Q: What are the two sequences?

A: The target, an acyl carrier protein from an unclassified Pseudoclavibacter, is: MTQATRSAIQASLIELVQDEFLDGDEELTHETPLLEWGVLKSIELTRLVNFIETEYRVRVPAEAVIAENMRDINAISSLVENLLAVPASK

The starting antibody Fv is: VH: QVQLQQWGAGLLKPSETLSLTCAVYGGSSKGTHWSWIRQPPGKGLEWIGEIEDDGSTDYNPSLKSRVTISVDTSKNQFSLKLSSVTAADTAVYYCARVIYLGDVKAIVNWGQGTLVTVSS VL: DVVMTQSPLSLPVTPGEPASISCRSSQSLVAFRNKNYLDWYLQKPGQSPQLLIYLASNRFSGVPDRFSGSGSGTDFTLKISRVEAEDVGVYYCMQTLYLPPTFGQGTKVEIK

Structure prediction before any mutation:
């Protein structure tokens, strides 16, 4: 599968969070502190991980579900990019 | 209102490193990302890469081994370095401002362009 | 890389008449929530490119309403309802879904 651009990854994540977790709040940005503001609690994190795994066909390790990776859309997008960059198997 | 001014050496020999700088005037940097795009003479546009204001980068895989984009937030400037140039790197290079339009990003403001010629 | 193919490559026009430019991608550009990751740019003679349309059909602020974009998946069209002299230049489509983002080869619109 051809790797999505960071822009496309961010757009999908923003829309998911905005529509599913915030009921269409138009003020969400890529820098909104999702964890600090309580947008991503345990249920939302589970749904977010499931979305990432399904949409991008990657595995999100449990150890990757930490504040550094989940604090905002920028951090989540970087995690997805890193997971997509796994070298092709030999 | 937002203005991009770019500069750098326009004539290089093969194997040298291309170095260009872009300064941003008259705008908020919030929600802004920065990009470099090039256009070989008489040809189409090629995306080089993008950097966010937190330093995260995304590069064209065809150039990734040779390209570095960096940002100096204290000067409101960002730069491009492309190592080991050849004649194939001759192009007009544009810096560009990338902003969010709703939940997607698009390239909105482009610099004036800098012709970089790689000669023997 | 996703290949973007424009047609025609050269489009001589008479002012006041409509113009239509086709852009086709080697892969579908439809993603989450039916968004089509296709932008249109115009590069006027001696100038840097300017954004016209984003997400296939949204006009950027300040772009005249004679410009419209349509299409989905792999086939996209830019239309100019009545061409003006200031509309001459090279039009590019750009896909932004897959890395690297790629441009079409350009369509040169010129007054005949």

Q: Where is the site?

A: It covers the target's helical stretch from R6 to E20, nearby F51, E55, N74 and E81, and loop residues T2 to T5 and T29 to E31. Target residues have no prefix, while H: and L: mark the antibody's heavy and light chains, each numbered sequentially. Every structure and every gain, loss or tie here is computed, not measured.

Q: The first step is L:F32L/L:L99S. L:F32 lies against S12, E15, L16 and F51, and L:L99 touches Q3, bonding backbone to backbone. Is a gain in affinity predicted?

A: No, predicted affinity falls. No reliable pose emerges, so lost nonpolar surface is only a possible cause.

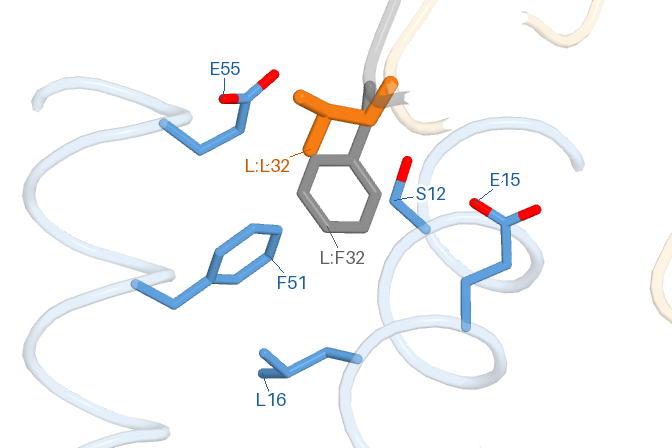
L:F32L near S12, E15, L16 and F51, with the old side chain gray, the new one orange and target residues blue. In every panel, a dashed line is a polar contact in that particular model; a bond that most other predictions lack is treated as absent in the text.

Q: L:R33 rests against E15 and forms salt bridges with D19 and E20. If the design acquires L:F32Y/L:R33K, which way would binding move?

A: Upward, the predictions say, making this the working design. L:Y32 keeps the ring's contacts, and L:K33 keeps E15 and D19 but loses E20. These contacts don't explain the gain.

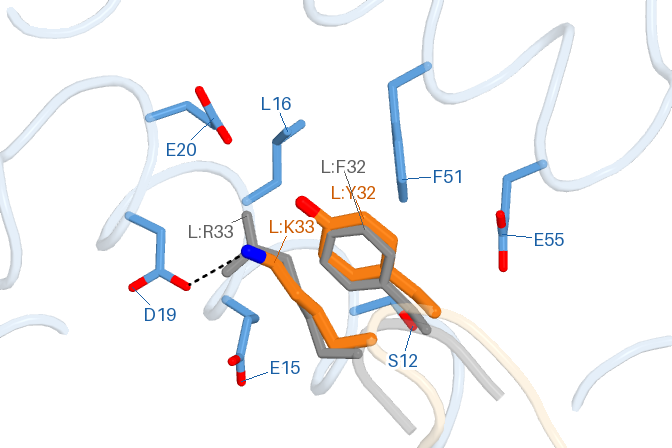
L:F32Y/L:R33K near E15, L16, D19, E20 and F51.

Q: H:S56 hydrogen-bonds to R6, L:T96 and L:L97 make backbone bonds with T5, and L:Y98 touches T2. Is H:S56T/L:T96I/L:L97R/L:Y98N a help, a hindrance or neither?

A: A predicted hindrance. The T5 bonds survive, L:N98 adds a hydrogen bond to T2, and H:T56 touches R6 without bonding. No single cause stands out.

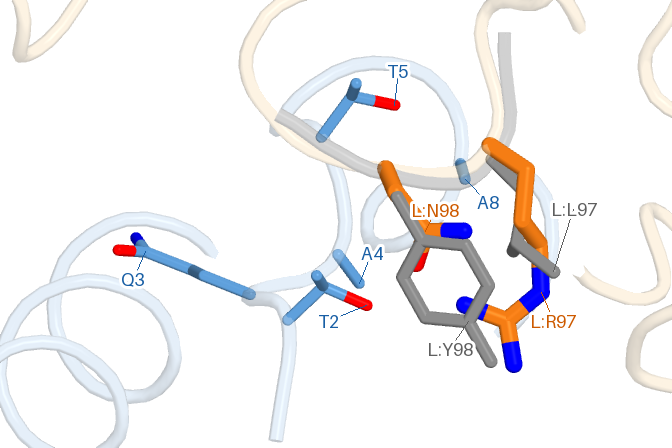
L:Y98N/L:L97R beside T2 to T5 and A8.

Q: Is binding impaired by L:Y98H/L:L99F, at the residues meeting T2 and Q3?

A: Yes, severely in the predictions, and the variant is dropped. The pose is uncertain, though a bulky ring at L:99 might crowd the backbone pairing.

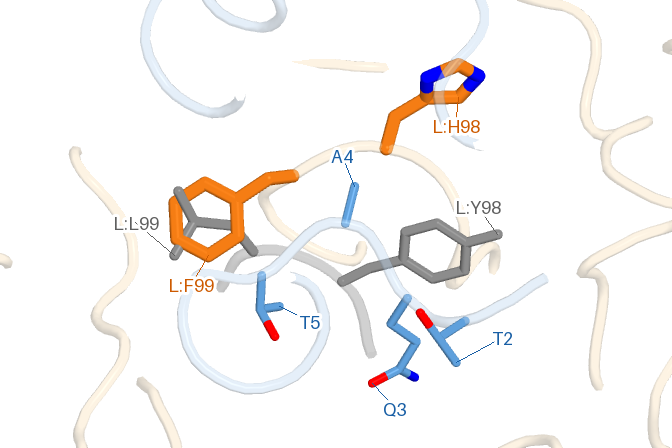
L:L99F/L:Y98H beside T2 to T5.

Q: L:A31 has no stable contact, while L:Y32 covers the patch around L16 and F51. Would L:A31L/L:Y32H beat the working design?

A: Probably not; it is predicted to fall short. There is no trustworthy pose, but smaller, more polar histidine may suit that partly nonpolar patch poorly.

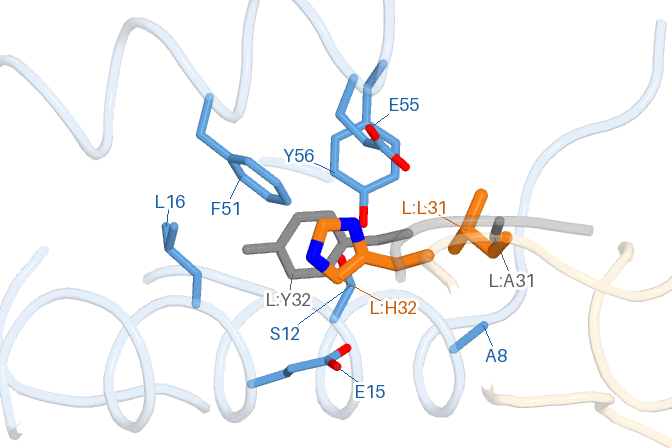
L:Y32H/L:A31L near S12, E15, L16 and F51.

Q: H:D103 touches A11 and I14, close to the like-charged E15. Does H:S56V/H:D103T/L:Y32F/L:T96H, which also alters residues at R6, F51 and T5, raise affinity?

A: Yes, predicted affinity improves, and all four changes carry forward. H:T103 touches I14 and hydrogen-bonds to E15, H:V56 leans on R6, and L:F32 and L:H96 keep the earlier contacts. L:K33 also regains E20. Replacing repulsion with a hydrogen bond plausibly helps, though its share isn't isolated.

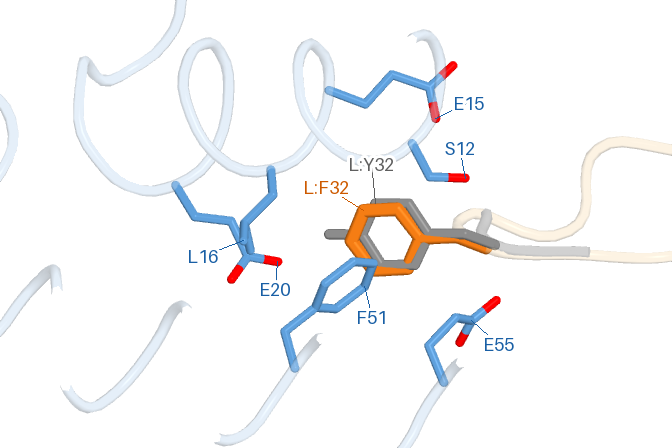
L:Y32F near S12, E15, L16 and F51.

Q: L:Y98 touches T2, and L:L99 now touches T5 while bonding to Q3. Where would L:Y98F/L:L99V move binding?

A: Probably nowhere; the prediction is about flat, so the working design stays. Those contacts persist, and L:V99 also nestles against Q3. The tyrosine hydroxyl seems dispensable.

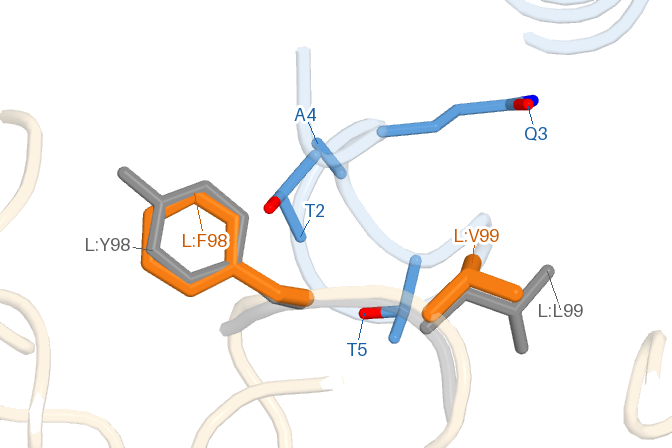
L:L99V/L:Y98F beside T2 to T5.

Q: H:H33 only grazes Q10 and H30. What is your verdict on H:H33N?

A: A predicted help, and it is kept. H:N33 and H:E50 both hydrogen-bond to S7, H:D58 meets R6 and H:Y100 reaches T29, while H:K105 eases off S7. The smaller amide may let the heavy chain settle more snugly.

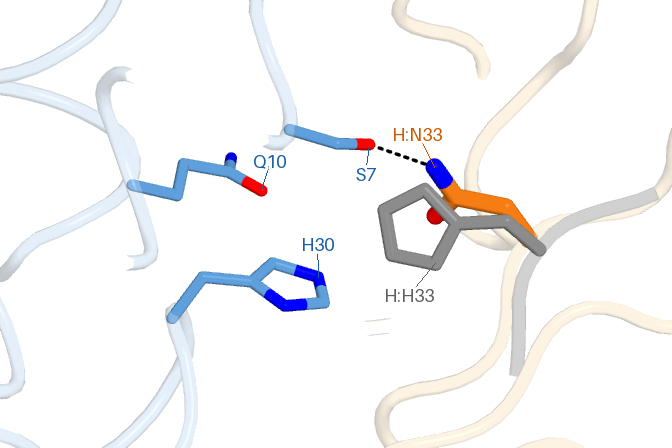
H:H33N near S7, Q10 and H30.

Q: H:Y100 touches I14 and T29 and hydrogen-bonds to H30. L:F32 covers its patch, L:K35 forms a salt bridge with E15, and L:Y37 lies over A8 and A11. Is binding impaired by H:Y100N/L:F32L/L:K35I/L:Y37F?

A: Yes, predicted binding drops sharply. L:F37 keeps its contacts, but H:N100 only skims H30, L:L32 loses L16, and L:I35 cannot pair with E15. Heavy-chain contacts with S7, R6 and N74 also go. The losses probably add up.

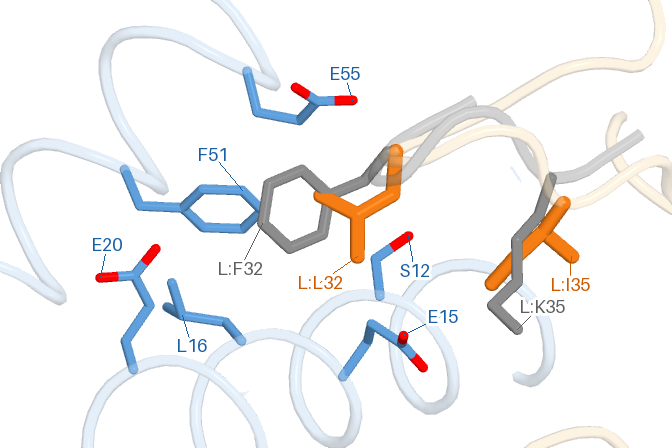
L:F32L/L:K35I near S12, E15, L16 and F51.

Q: H:G31 brushes H30 and E31, and H:D53 sits near the like-charged E31. Would H:G31T/H:D53N/L:Y37D/L:L97M, also altering residues at A8, A11 and T5, beat the working design?

A: Probably not; it is modelled as weaker. L:M97 keeps the T5 bond, but H:T31 and H:N53 hold no lasting contact, and L:D37 scarcely reaches A8. A short acid is likely a poor cover for alanines.

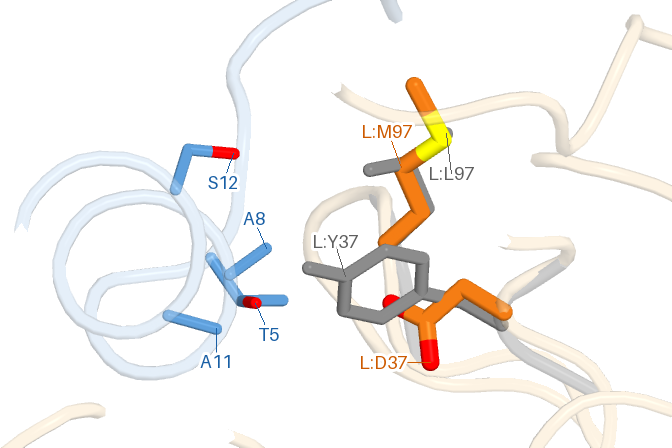
L:L97M/L:Y37D near T5, A8, A11 and S12.

Q: Does H:Y100L/L:L99V, replacing the ring bonded to H30 and the leucine at Q3 and T5, raise affinity?

A: No, predicted affinity is about unchanged, and it isn't adopted. L:V99 preserves the contacts, while H:L100 touches H30 without bonding. Links to R6 and N74 also vanish, so these interactions appear individually expendable or somehow offset.

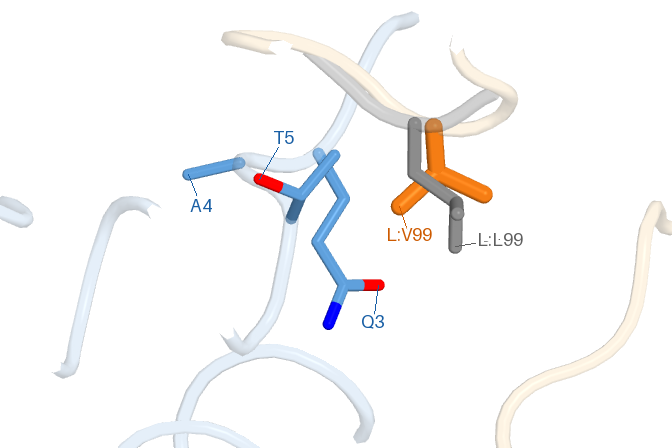
L:L99V beside Q3, A4 and T5.

Q: With H:N33 now present, where would L:Y98F/L:L99V, at T2, Q3 and T5, move binding?

A: The prediction again stays about level, and nothing carries forward. Local contacts hold, although H:D58 leaves R6 and H:K105 loses a bond to H30. Similar nonpolar shapes seem acceptable here.

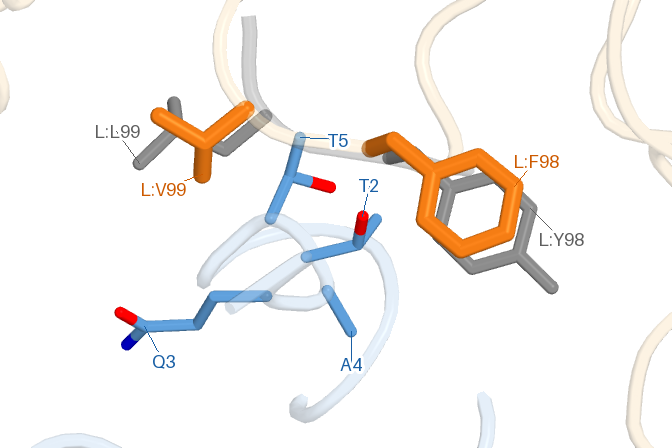
L:L99V/L:Y98F beside T2 to T5.

Q: H:D54 hydrogen-bonds to N74 but lies near E31. H:D58 touches R6 and bonds to its backbone but lies near E81. Is H:D54T/H:D58S a help, a hindrance or neither?

A: A help in the predictions, giving a new working design. H:T54 rests against E31, H:S58 makes only glancing contact, and H:D53 bonds to H30 as H:K105 lets go. Relief from acid facing acid probably outweighs the lost bonds.

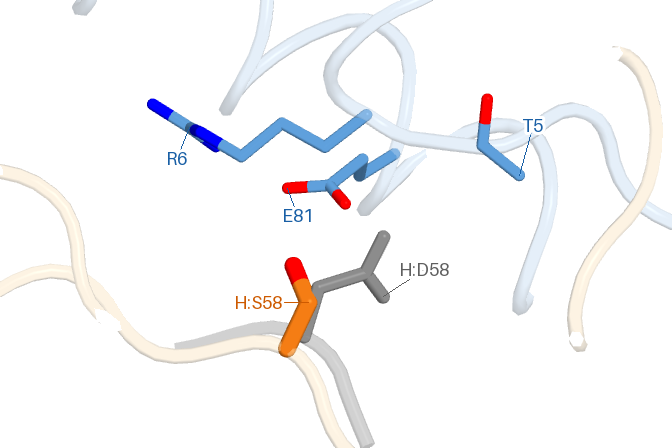
H:D58S near T5, R6 and E81.

Q: H:K105 now only brushes S7, Q10 and H30. Is binding impaired by H:K105H?

A: Yes, it is predicted to weaken. H:H105 touches A11 and H:Y100 leans on H30, but the bonds from H:E50 to S7 and H:D53 to H30 disappear. The cost may lie in disturbing neighbours.

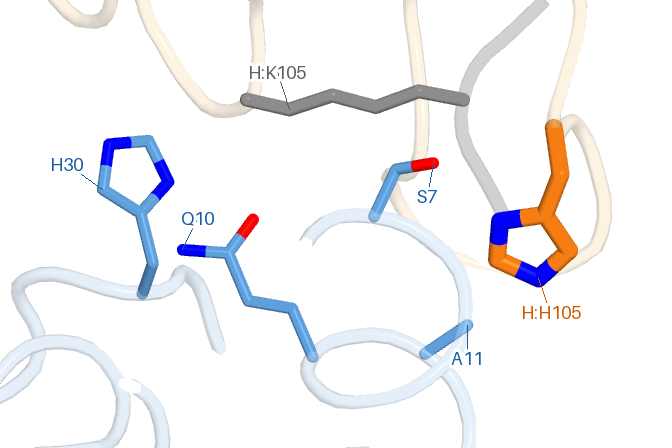
H:K105H near S7, Q10, A11 and H30.

Q: H:T32 makes no consistent contact. Would H:T32V/H:K105H beat the working design?

A: Probably not; they are predicted to be about even, so the working design stays. H:V32 remains off the target, and H:H105 grazes what lysine did. Valine may offset the histidine indirectly, but the contacts don't show how.

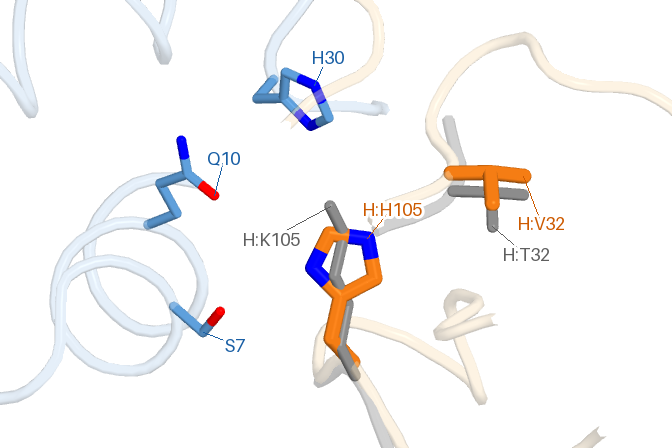
H:K105H/H:T32V near S7, Q10 and H30.

Q: H:W34 and H:I99 have no regular target contact, unlike H:Y100 at H30 and L:L99 at Q3. Does H:W34L/H:I99P/H:Y100L/L:L99V raise affinity?

A: No, predicted affinity falls steeply. H:L100 still touches H30, L:V99 holds Q3 and T5, and H:K30 gains a salt bridge with E31. However, H:T103 loses I14 and its E15 bond, and H:E50 loses S7. Since H:Y100L/L:L99V was tolerated earlier, the other two changes may distort the loops' support.

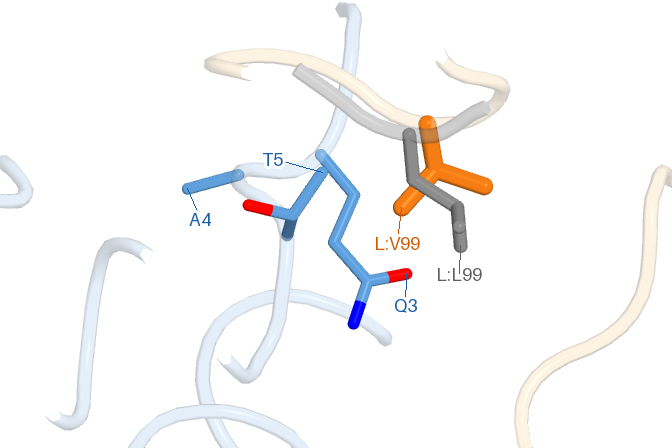
L:L99V beside Q3, A4 and T5.

Q: H:D53 bonds to H30 near E31, H:S58 skims R6 and E81, L:Y37 covers A8 and A11, and L:Y98 touches T2. Where would H:D53K/H:S58D/L:Y37W/L:Y98N move binding?

A: Far downward, as modelled. H:K53 forms a salt bridge with E31, H:D58 and L:N98 bond to R6 and T2, and L:W37 retains both alanines. Yet L:F32 shifts off E15, H:E50 loses S7 and H:T54 leaves E31. Tryptophan's bulk and renewed repulsion from E81 may contribute.

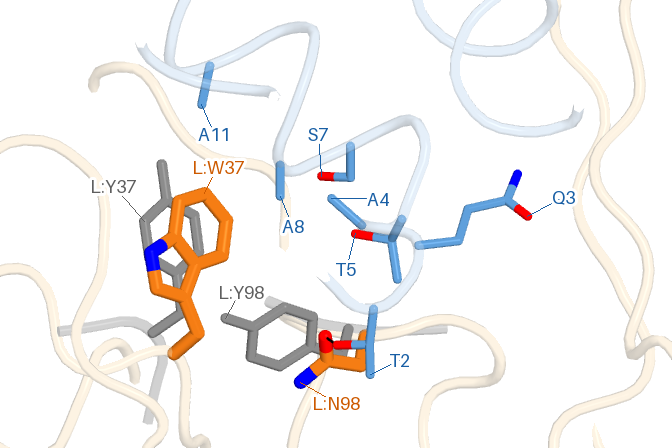
L:Y37W/L:Y98N near T2 to T5, A8 and A11.

Q: Which design is best overall?

A: The one reached with H:D54T/H:D58S, which also carries H:H33N/H:S56V/H:D103T/L:R33K/L:T96H. It has a confidently modelled interface and is predicted to bind far better than the start.

Its sequence is: VH: QVQLQQWGAGLLKPSETLSLTCAVYGGSSKGTNWSWIRQPPGKGLEWIGEIEDTGVTSYNPSLKSRVTISVDTSKNQFSLKLSSVTAADTAVYYCARVIYLGTVKAIVNWGQGTLVTVSS VL: DVVMTQSPLSLPVTPGEPASISCRSSQSLVAFKNKNYLDWYLQKPGQSPQLLIYLASNRFSGVPDRFSGSGSGTDFTLKISRVEAEDVGVYYCMQHLYLPPTFGQGTKVEIK

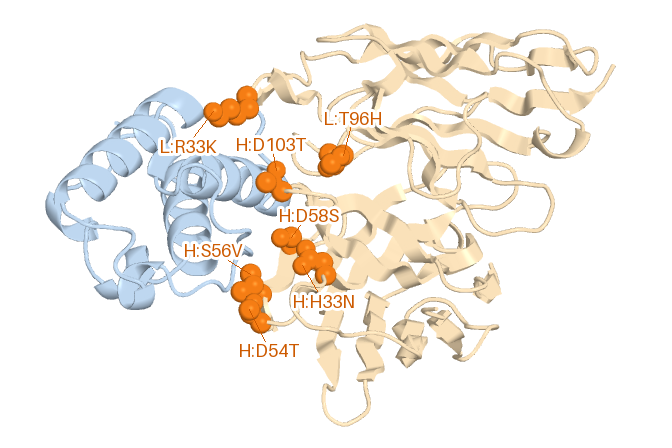
The final complex, with the target pale blue, the binder pale orange and side chains differing from the start as orange spheres.

Q: What does this target want from a binder?

A: The predictions favor phenylalanine or tyrosine at L:32 against L16 and F51, tyrosine at L:37 over A8 and A11, and lysines at L:33 and L:35 facing E20 and E15. L:96, L:97 and L:99 hold T5 and Q3 through backbone bonds, with leucine or valine suiting L:99 and tyrosine or phenylalanine suiting L:98.

On the heavy chain, they favor asparagine at H:33 and small uncharged residues at H:54, H:58 and H:103, near target acids. H:Y100 meets I14, T29 and H30, though leucine is tolerated. Acids still have a place, with H:E52 pairing with R6, H:E50 bonding to S7 and H:D53 to H30.

They generally disfavor adding acids near E15 or E81, shrinking the rings at L:32 and L:37, and disturbing H:W34 and H:I99, although that evidence comes from combined changes. A new salt bridge does not guarantee a predicted gain when neighbouring contacts are lost.